# Side-chain replacements in an Fv against the iron-only hydrogenase system regulator

The starting design was an antibody Fv that sat across a helix and the neighbouring strands of its target, the iron-only hydrogenase system regulator. All structures and binding outcomes here were computed, not measured.

Target: MKKVAVISAILEEPKECQFKFNEVVSGFKGIIKGRMGIPCEEEGVSIVCIAVVGEMDTINSLTGKLGNIPHVSVKTSISKKEV

Starting design: VH: QVQLVQSGAEVKKPGASVKVSCKAFGYTFTKHYIHWVRQAPGQGLEWVGWIYLKSGTTNYAQKFQGRVTMTRDTSISTAYMELSRLRSDDTAVYYCARDGDWYFNLAIWGQGTMVTVSS VL: DIQMTQSPSSVSASVGDRVTIACRASESIFNDLNWYQQRPGKAPQLLIYAASYLHSGVPSRFSGSGSGTDFTLTINSLQPEDFATYYCQQIYSPHLTFGGGTKLEIK

Predicted complex (target, then binder):
Amino acid sequence: MKKVAVISAILEEPKECQFKFNEVVSGFKGIIKGRMGIPCEEEGVSIVCIAVVGEMDTINSLTGKLGNIPHVSVKTSISKKEV
Amino acid sequence: QVQLVQSGAEVKKPGASVKVSCKAFGYTFTKHYIHWVRQAPGQGLEWVGWIYLKSGTTNYAQKFQGRVTMTRDTSISTAYMELSRLRSDDTAVYYCARDGDWYFNLAIWGQGTMVTVSS
Amino acid sequence: DIQMTQSPSSVSASVGDRVTIACRASESIFNDLNWYQQRPGKAPQLLIYAASYLHSGVPSRFSGSGSGTDFTLTINSLQPEDFATYYCQQIYSPHLTFGGGTKLEIK
């Protein structure tokens, strides 16, 4: 049963965590439908939004792995619709 | 004014090693990466690797793994790249470059160091 | 490693022209792409980061676009000082890579 979700992430120290963040995301390419990253120079953070469609367990695994990275704040919004 | 100043040109024989320095002026923070990028005569840019000055953690391009060592001395704001077992196709200008304040963009470049490897 | 392919390898254009340079990644890098300008005999200089954001001090005639695998650098109203070689660079992968370069000749 597939779900549609948006994962919003803030990289509080991009230089410390960016490469690990990208490594984790690359392991889930099968569910990624889109990604946008915005560097916020004055604020010293990066904002990354990831659109996903996949099994709920896979989405939760991605969310959990990203949240375990130091300096990464993540929230996942899940659509009520199934696809 | 942020500036990177590199050591002078080097001429080496095949099989030798070279160590290029990159001294930073105008800032004292260690929360930056120093990248090393080389350019053979008439050729494009080739990324060699980076060192994170805070931790000393390094990442090298696969082509150079086992032959390159990047270090830093934070007390004198200097990064180093050492390339061993030199061969003629290592002849290039070697640049150091610092990332920007908050994103991995190479905003500050050194003047380059010509390394010539010839018999 | 992620391969970055630039096209064309060189281009000739006149002052005042609009020039577009392409860069293609071998896999999606989202918007993790920088552009650099290198004038003859000089170190490279950062032009654009995150695919479309101009570095401080870069003239507004430069712009970048694209995401995923296909990216472009556009120079509007080409000036004599824009004679240089232009490189794209991906920063998505831990092993960073540059494109092969595009030499812009003013003529």

With each chain numbered sequentially, the VH loops surrounded target Lys15 and Glu16, while both chains closed around target Phe19 further along the helix. Over the strands, VH Trp102 and VL Tyr49, Ala50 and Tyr53 covered target Pro39. Each step made one replacement in the parent, the best design up to that point.

## VL Tyr92 to Arg

VL Tyr92, in CDR-L3, lay against target Asn22 and hydrogen-bonded to it through its backbone. With Arg there, predicted binding dropped, and Tyr stayed. The variant could not be placed reliably. Arg has the same backbone groups, so the likelier loss was the ring's fit against the helix.

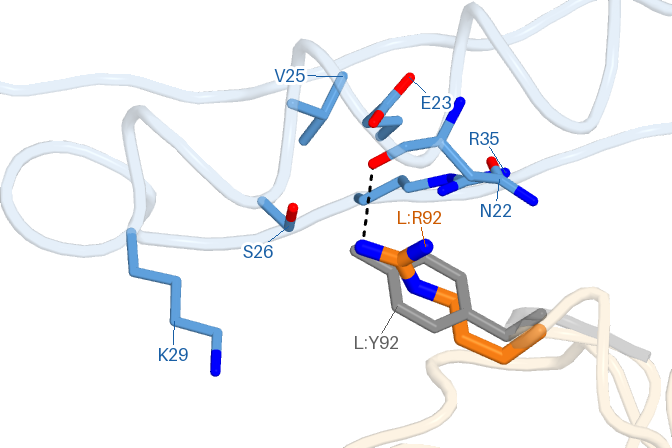
VL Tyr92 to Arg near target Asn22, Ser26 and Lys29, with the old side chain gray, the new one orange and target residues blue. Throughout, dashed lines are the polar contacts of just the one model drawn; only those that persist from model to model count as bonds in the text.

## VL Tyr49 to Phe

This framework tyrosine rested on target Pro39 and hydrogen-bonded to target Glu41. Replacing it with Phe hardly moved modelled binding, and the parent was kept. The ring still met Pro39 but the hydrogen bond was gone, suggesting that the hydroxyl contributed little.

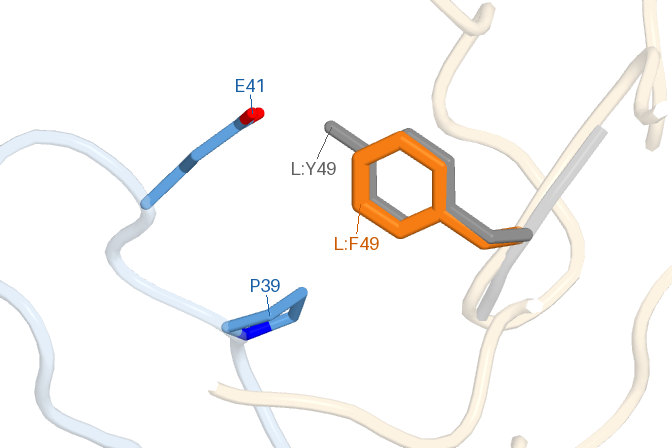
VL Tyr49 to Phe beside target Pro39 and Glu41.

## VL Ile91 to Leu

VL Ile91, in CDR-L3, only grazed target Gln18, Phe19 and Asn22. The Leu variant was predicted to perform on par with the parent and was not adopted. It brushed the same residues, as one might expect of an isomer in a loosely engaged position.

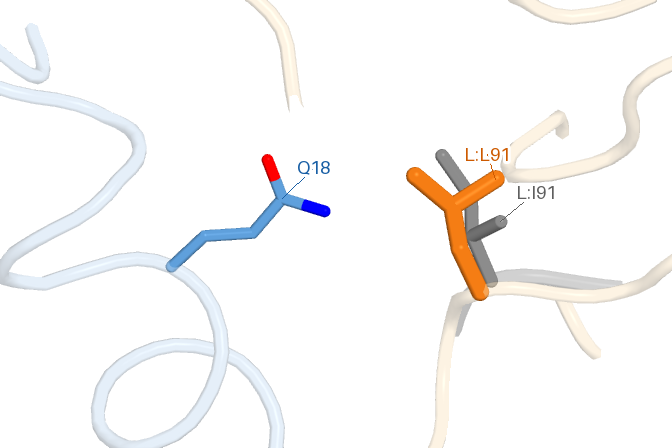
VL Ile91 to Leu beside target Gln18.

## VL Pro94 to Val

VL Pro94 formed part of the CDR-L3 surface against target Phe19. With Val introduced, computed affinity was conserved, and Pro remained. Val also leaned on Phe19, so either small nonpolar side chain seemed adequate.

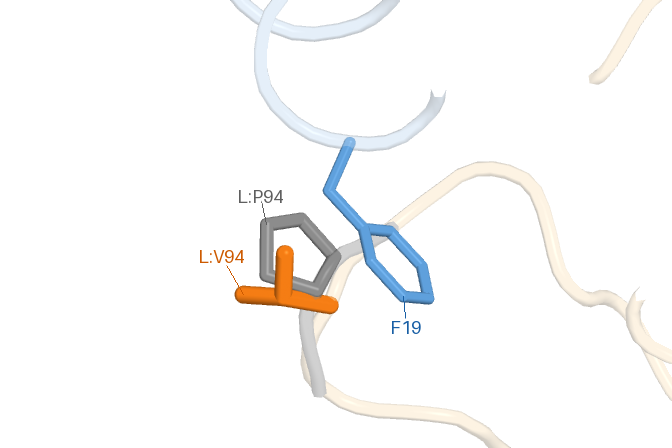
VL Pro94 to Val beside target Phe19.

## VH Asp99 to Gln

VH Asp99, in CDR-H3, lay against target Lys15 and formed a salt bridge with it. When Gln was tried, binding fell in the model, and Asp was retained. No dependable pose emerged, but a neutral amide would probably be a poorer partner for the lysine's positive charge.

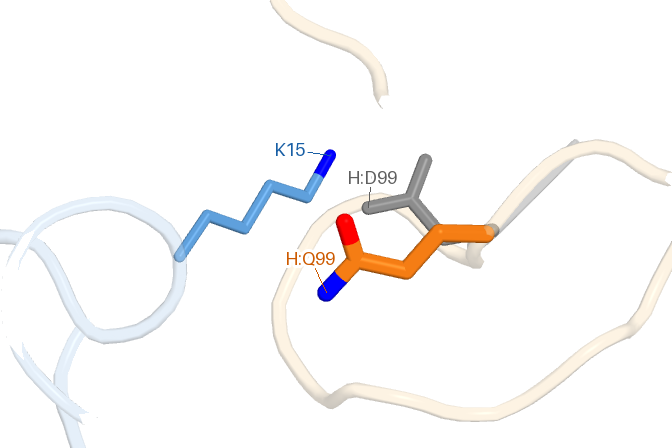
VH Asp99 to Gln beside target Lys15.

## VH Asp99 to Trp

This step exchanged the same salt-bridging aspartate for Trp. The replacement severely impaired predicted binding and was discarded. Its contacts were uncertain, though the indole presumably crowded target Lys15 as well as depriving it of a countercharge.

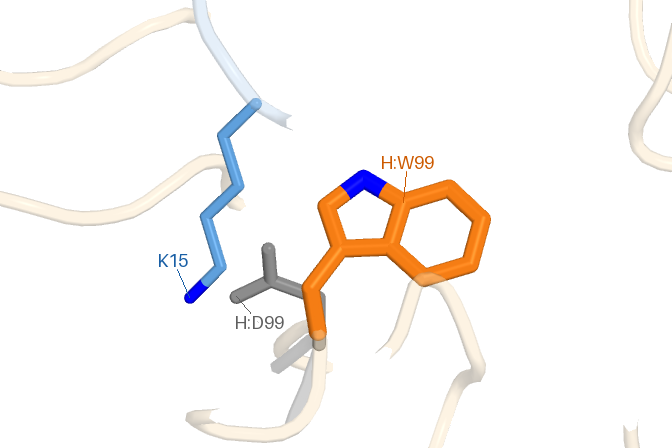
VH Asp99 to Trp, superimposed on the parent's pose, beside target Lys15.

## VH Asp101 to Thr

VH Asp101, also in CDR-H3, used its backbone to hydrogen-bond to target Lys15. The Thr variant performed about as well as the parent in the prediction, so nothing was carried forward. Thr bonded to target Glu41 instead, and the exchange may simply have been an even one.

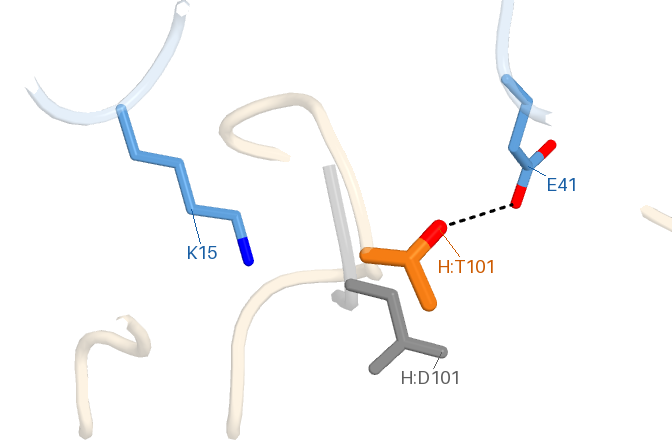
VH Asp101 to Thr with target Lys15 and Glu41.

## VL Asp32 to Asn

VL Asp32, in CDR-L1, made a salt bridge with target Arg35. Introducing Asn improved the predicted affinity, and this variant became the parent.

Asn only skimmed target Gln18, Asn22 and Arg35, while VL Tyr92 gained a hydrogen bond to target Ser26. The VL loops may have settled better against the helix, but the contacts at position 32 did not themselves explain the gain.

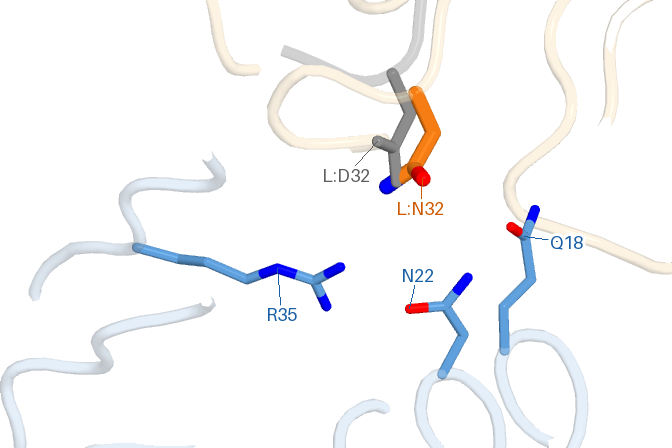
VL Asp32 to Asn among target Gln18, Asn22 and Arg35.

## VH Phe104 to Ile

In the new parent, VH Phe104 of CDR-H3 pressed against target Gln18 and Phe19. With Ile in its place, modelled binding rose, and the replacement was carried forward.

Ile kept those contacts and also reached target Lys15, while VH Tyr33 and Trp50 came against Phe19. The smaller, branched side chain probably let these aromatic neighbours close in while keeping the site hydrophobic.

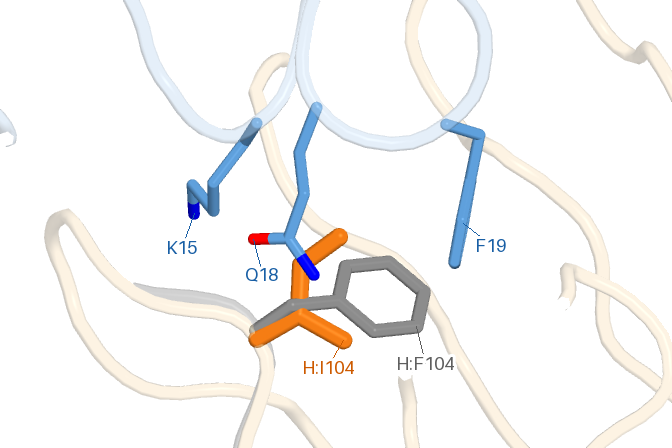
VH Phe104 to Ile with target Lys15, Gln18 and Phe19.

## VL Asn32 to Glu

VL Asn32 had only glancing contact with target Gln18, Asn22 and Arg35. Changing it to Glu left predicted binding about where it was, so Asn stayed.

Glu hydrogen-bonded to Gln18 and Asn22 and restored the Arg35 salt bridge. Elsewhere, VH Trp102 reached target Pro14, but VH Tyr103 left target Pro39 and VL Phe30 left target Ile32, perhaps cancelling the gains. Since Glu matched Asn, negative charge alone was unlikely to have been Asp's drawback.

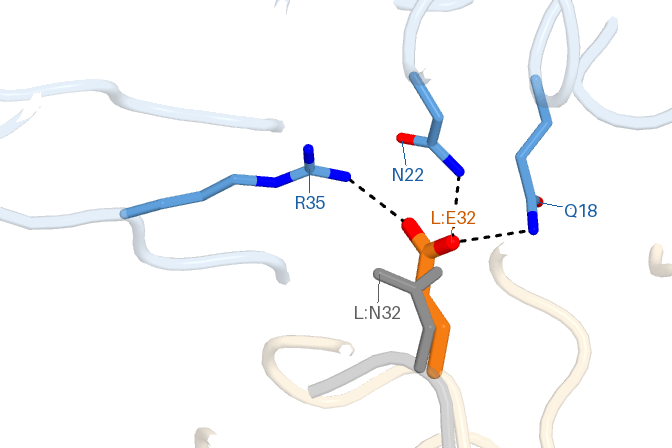
VL Asn32 to Glu among target Gln18, Asn22 and Arg35.

## VL Ser93 to Gly

VL Ser93, in CDR-L3, made only marginal contact with target Phe19. The Gly variant was predicted to perform far worse than the parent and was set aside.

Gly had no consistent target contact, and its neighbours lost hydrogen bonds: VL Ile91 to target Gln18, and VL Tyr92 to target Asn22. Glycine's extra flexibility probably loosened the loop conformation that presented those groups to the helix.

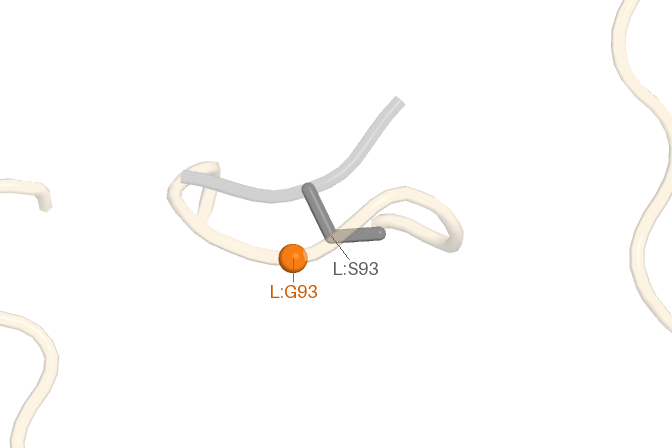
VL Ser93 to Gly, with no target residue near enough to be drawn.

## VH Ile104 to Gln

VH Ile104 nestled against target Lys15, Gln18 and Phe19. With Gln introduced, computed affinity was badly compromised, and Ile was retained. Gln still met Gln18 and Phe19 but no longer Lys15, and VH Tyr103 came away from target Pro39. A polar amide was probably costly to bury where the nonpolar Phe and Ile had been accommodated.

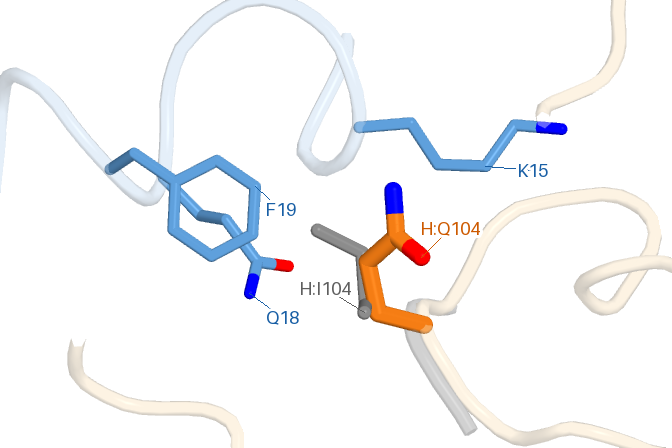
VH Ile104 to Gln with target Lys15, Gln18 and Phe19.

## VL Asn32 to Tyr

Tyr was tried in place of VL Asn32, which lightly touched target Gln18, Asn22 and Arg35. Binding held steady in the model, and the parent was unchanged.

Tyr lay against Gln18 and Asn22 and hydrogen-bonded to Arg35. As with Glu, VH Trp102 gained target Pro14, while VH Tyr103 and VL Phe30 lost their contacts with target Pro39 and Ile32. Larger side chains here seemed to redistribute contacts without net benefit.

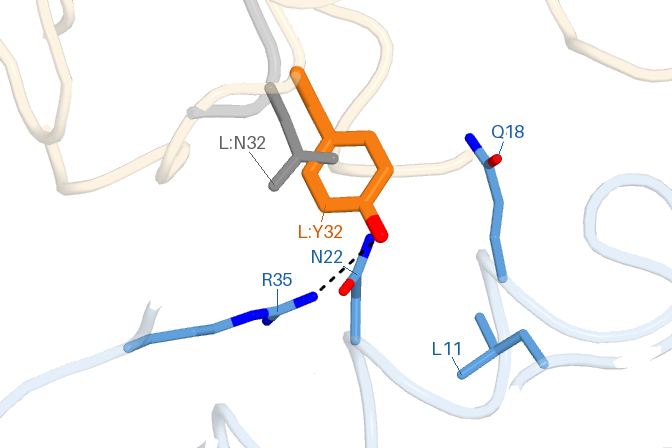
VL Asn32 to Tyr among target Leu11, Gln18, Asn22 and Arg35.

## VH Asp99 to Tyr

VH Asp99 still held its salt bridge to target Lys15. Replacing it with Tyr sharply weakened predicted binding, so Asp stayed. The pose was too uncertain to interpret, but the result echoed Trp: losing the charge appeared harmful, and adding a bulky ring more so.

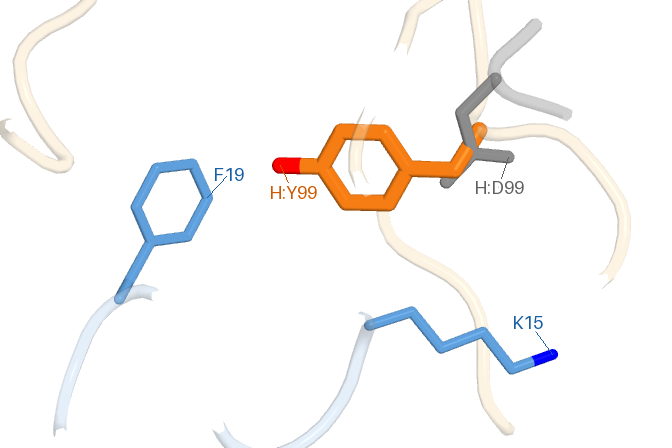
VH Asp99 to Tyr beside target Lys15 and Phe19.

## VH Tyr52 to Lys

VH Tyr52, in CDR-H2, rested against target Glu16 and hydrogen-bonded to it. The Lys variant outperformed the parent in the prediction and was adopted.

Lys52 formed a salt bridge with Glu16, while VH Lys54 lost its own. VH Trp102 gained contact with target Pro14 and Val45, although VH His32 lost its hydrogen bond to target Lys15 and VH Tyr33 left target Phe19. Position 52 may have been the better place from which to pair with Glu16, though the wider rearrangement could also have contributed.

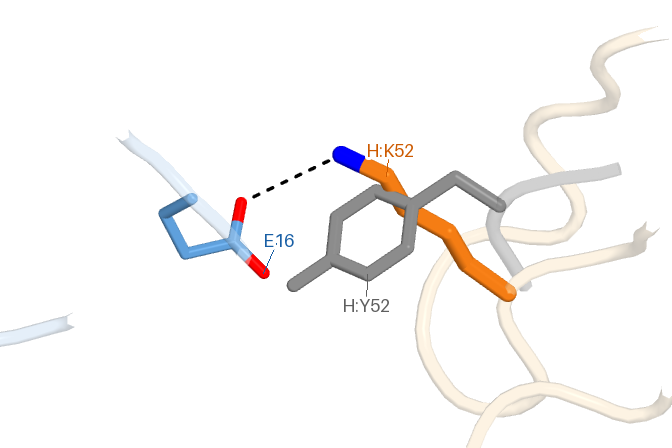
VH Tyr52 to Lys beside target Glu16.

## The resulting design and what the target favored

The best design combined VL Asp32 to Asn, VH Phe104 to Ile and VH Tyr52 to Lys. It was predicted to bind far better than the start, with a confidently modelled interface.

Final design: VH: QVQLVQSGAEVKKPGASVKVSCKAFGYTFTKHYIHWVRQAPGQGLEWVGWIKLKSGTTNYAQKFQGRVTMTRDTSISTAYMELSRLRSDDTAVYYCARDGDWYINLAIWGQGTMVTVSS VL: DIQMTQSPSSVSASVGDRVTIACRASESIFNNLNWYQQRPGKAPQLLIYAASYLHSGVPSRFSGSGSGTDFTLTINSLQPEDFATYYCQQIYSPHLTFGGGTKLEIK

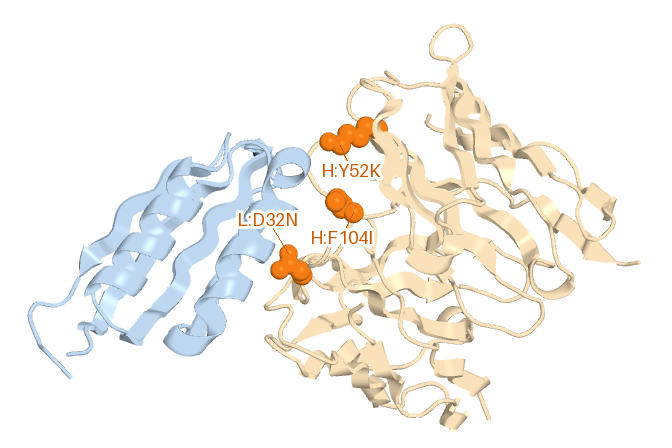
The whole final complex, with the target pale blue, the binder pale orange and the side chains that differ from the start as orange spheres.

On the helix, the predictions favored complementary charges beside a hydrophobic core. VH Asp99 paired with target Lys15, and VH Lys52 with target Glu16. Target Phe19 sat among VH Trp50 and Ile104 and VL Pro94 and Leu96, with a branched aliphatic side chain preferred at VH 104. VL Ile91 and Tyr92 supplied backbone hydrogen bonds to target Gln18 and Asn22, apparently supported by VL Ser93.

On the strands, aromatic rings from VH Trp102 and VL Tyr49 and Tyr53 covered target Pro39, although only Tyr49 was varied. The tested replacements at VL 49, 91 and 94 and VH 101 made little predicted difference. At VL 32, Asn was favored over Asp, and the extra contacts of Glu or Tyr brought no further gain.

The predictions argued against neutral or bulky residues at VH 99, a polar amide at VH 104, Arg at VL 92 and Gly at VL 93.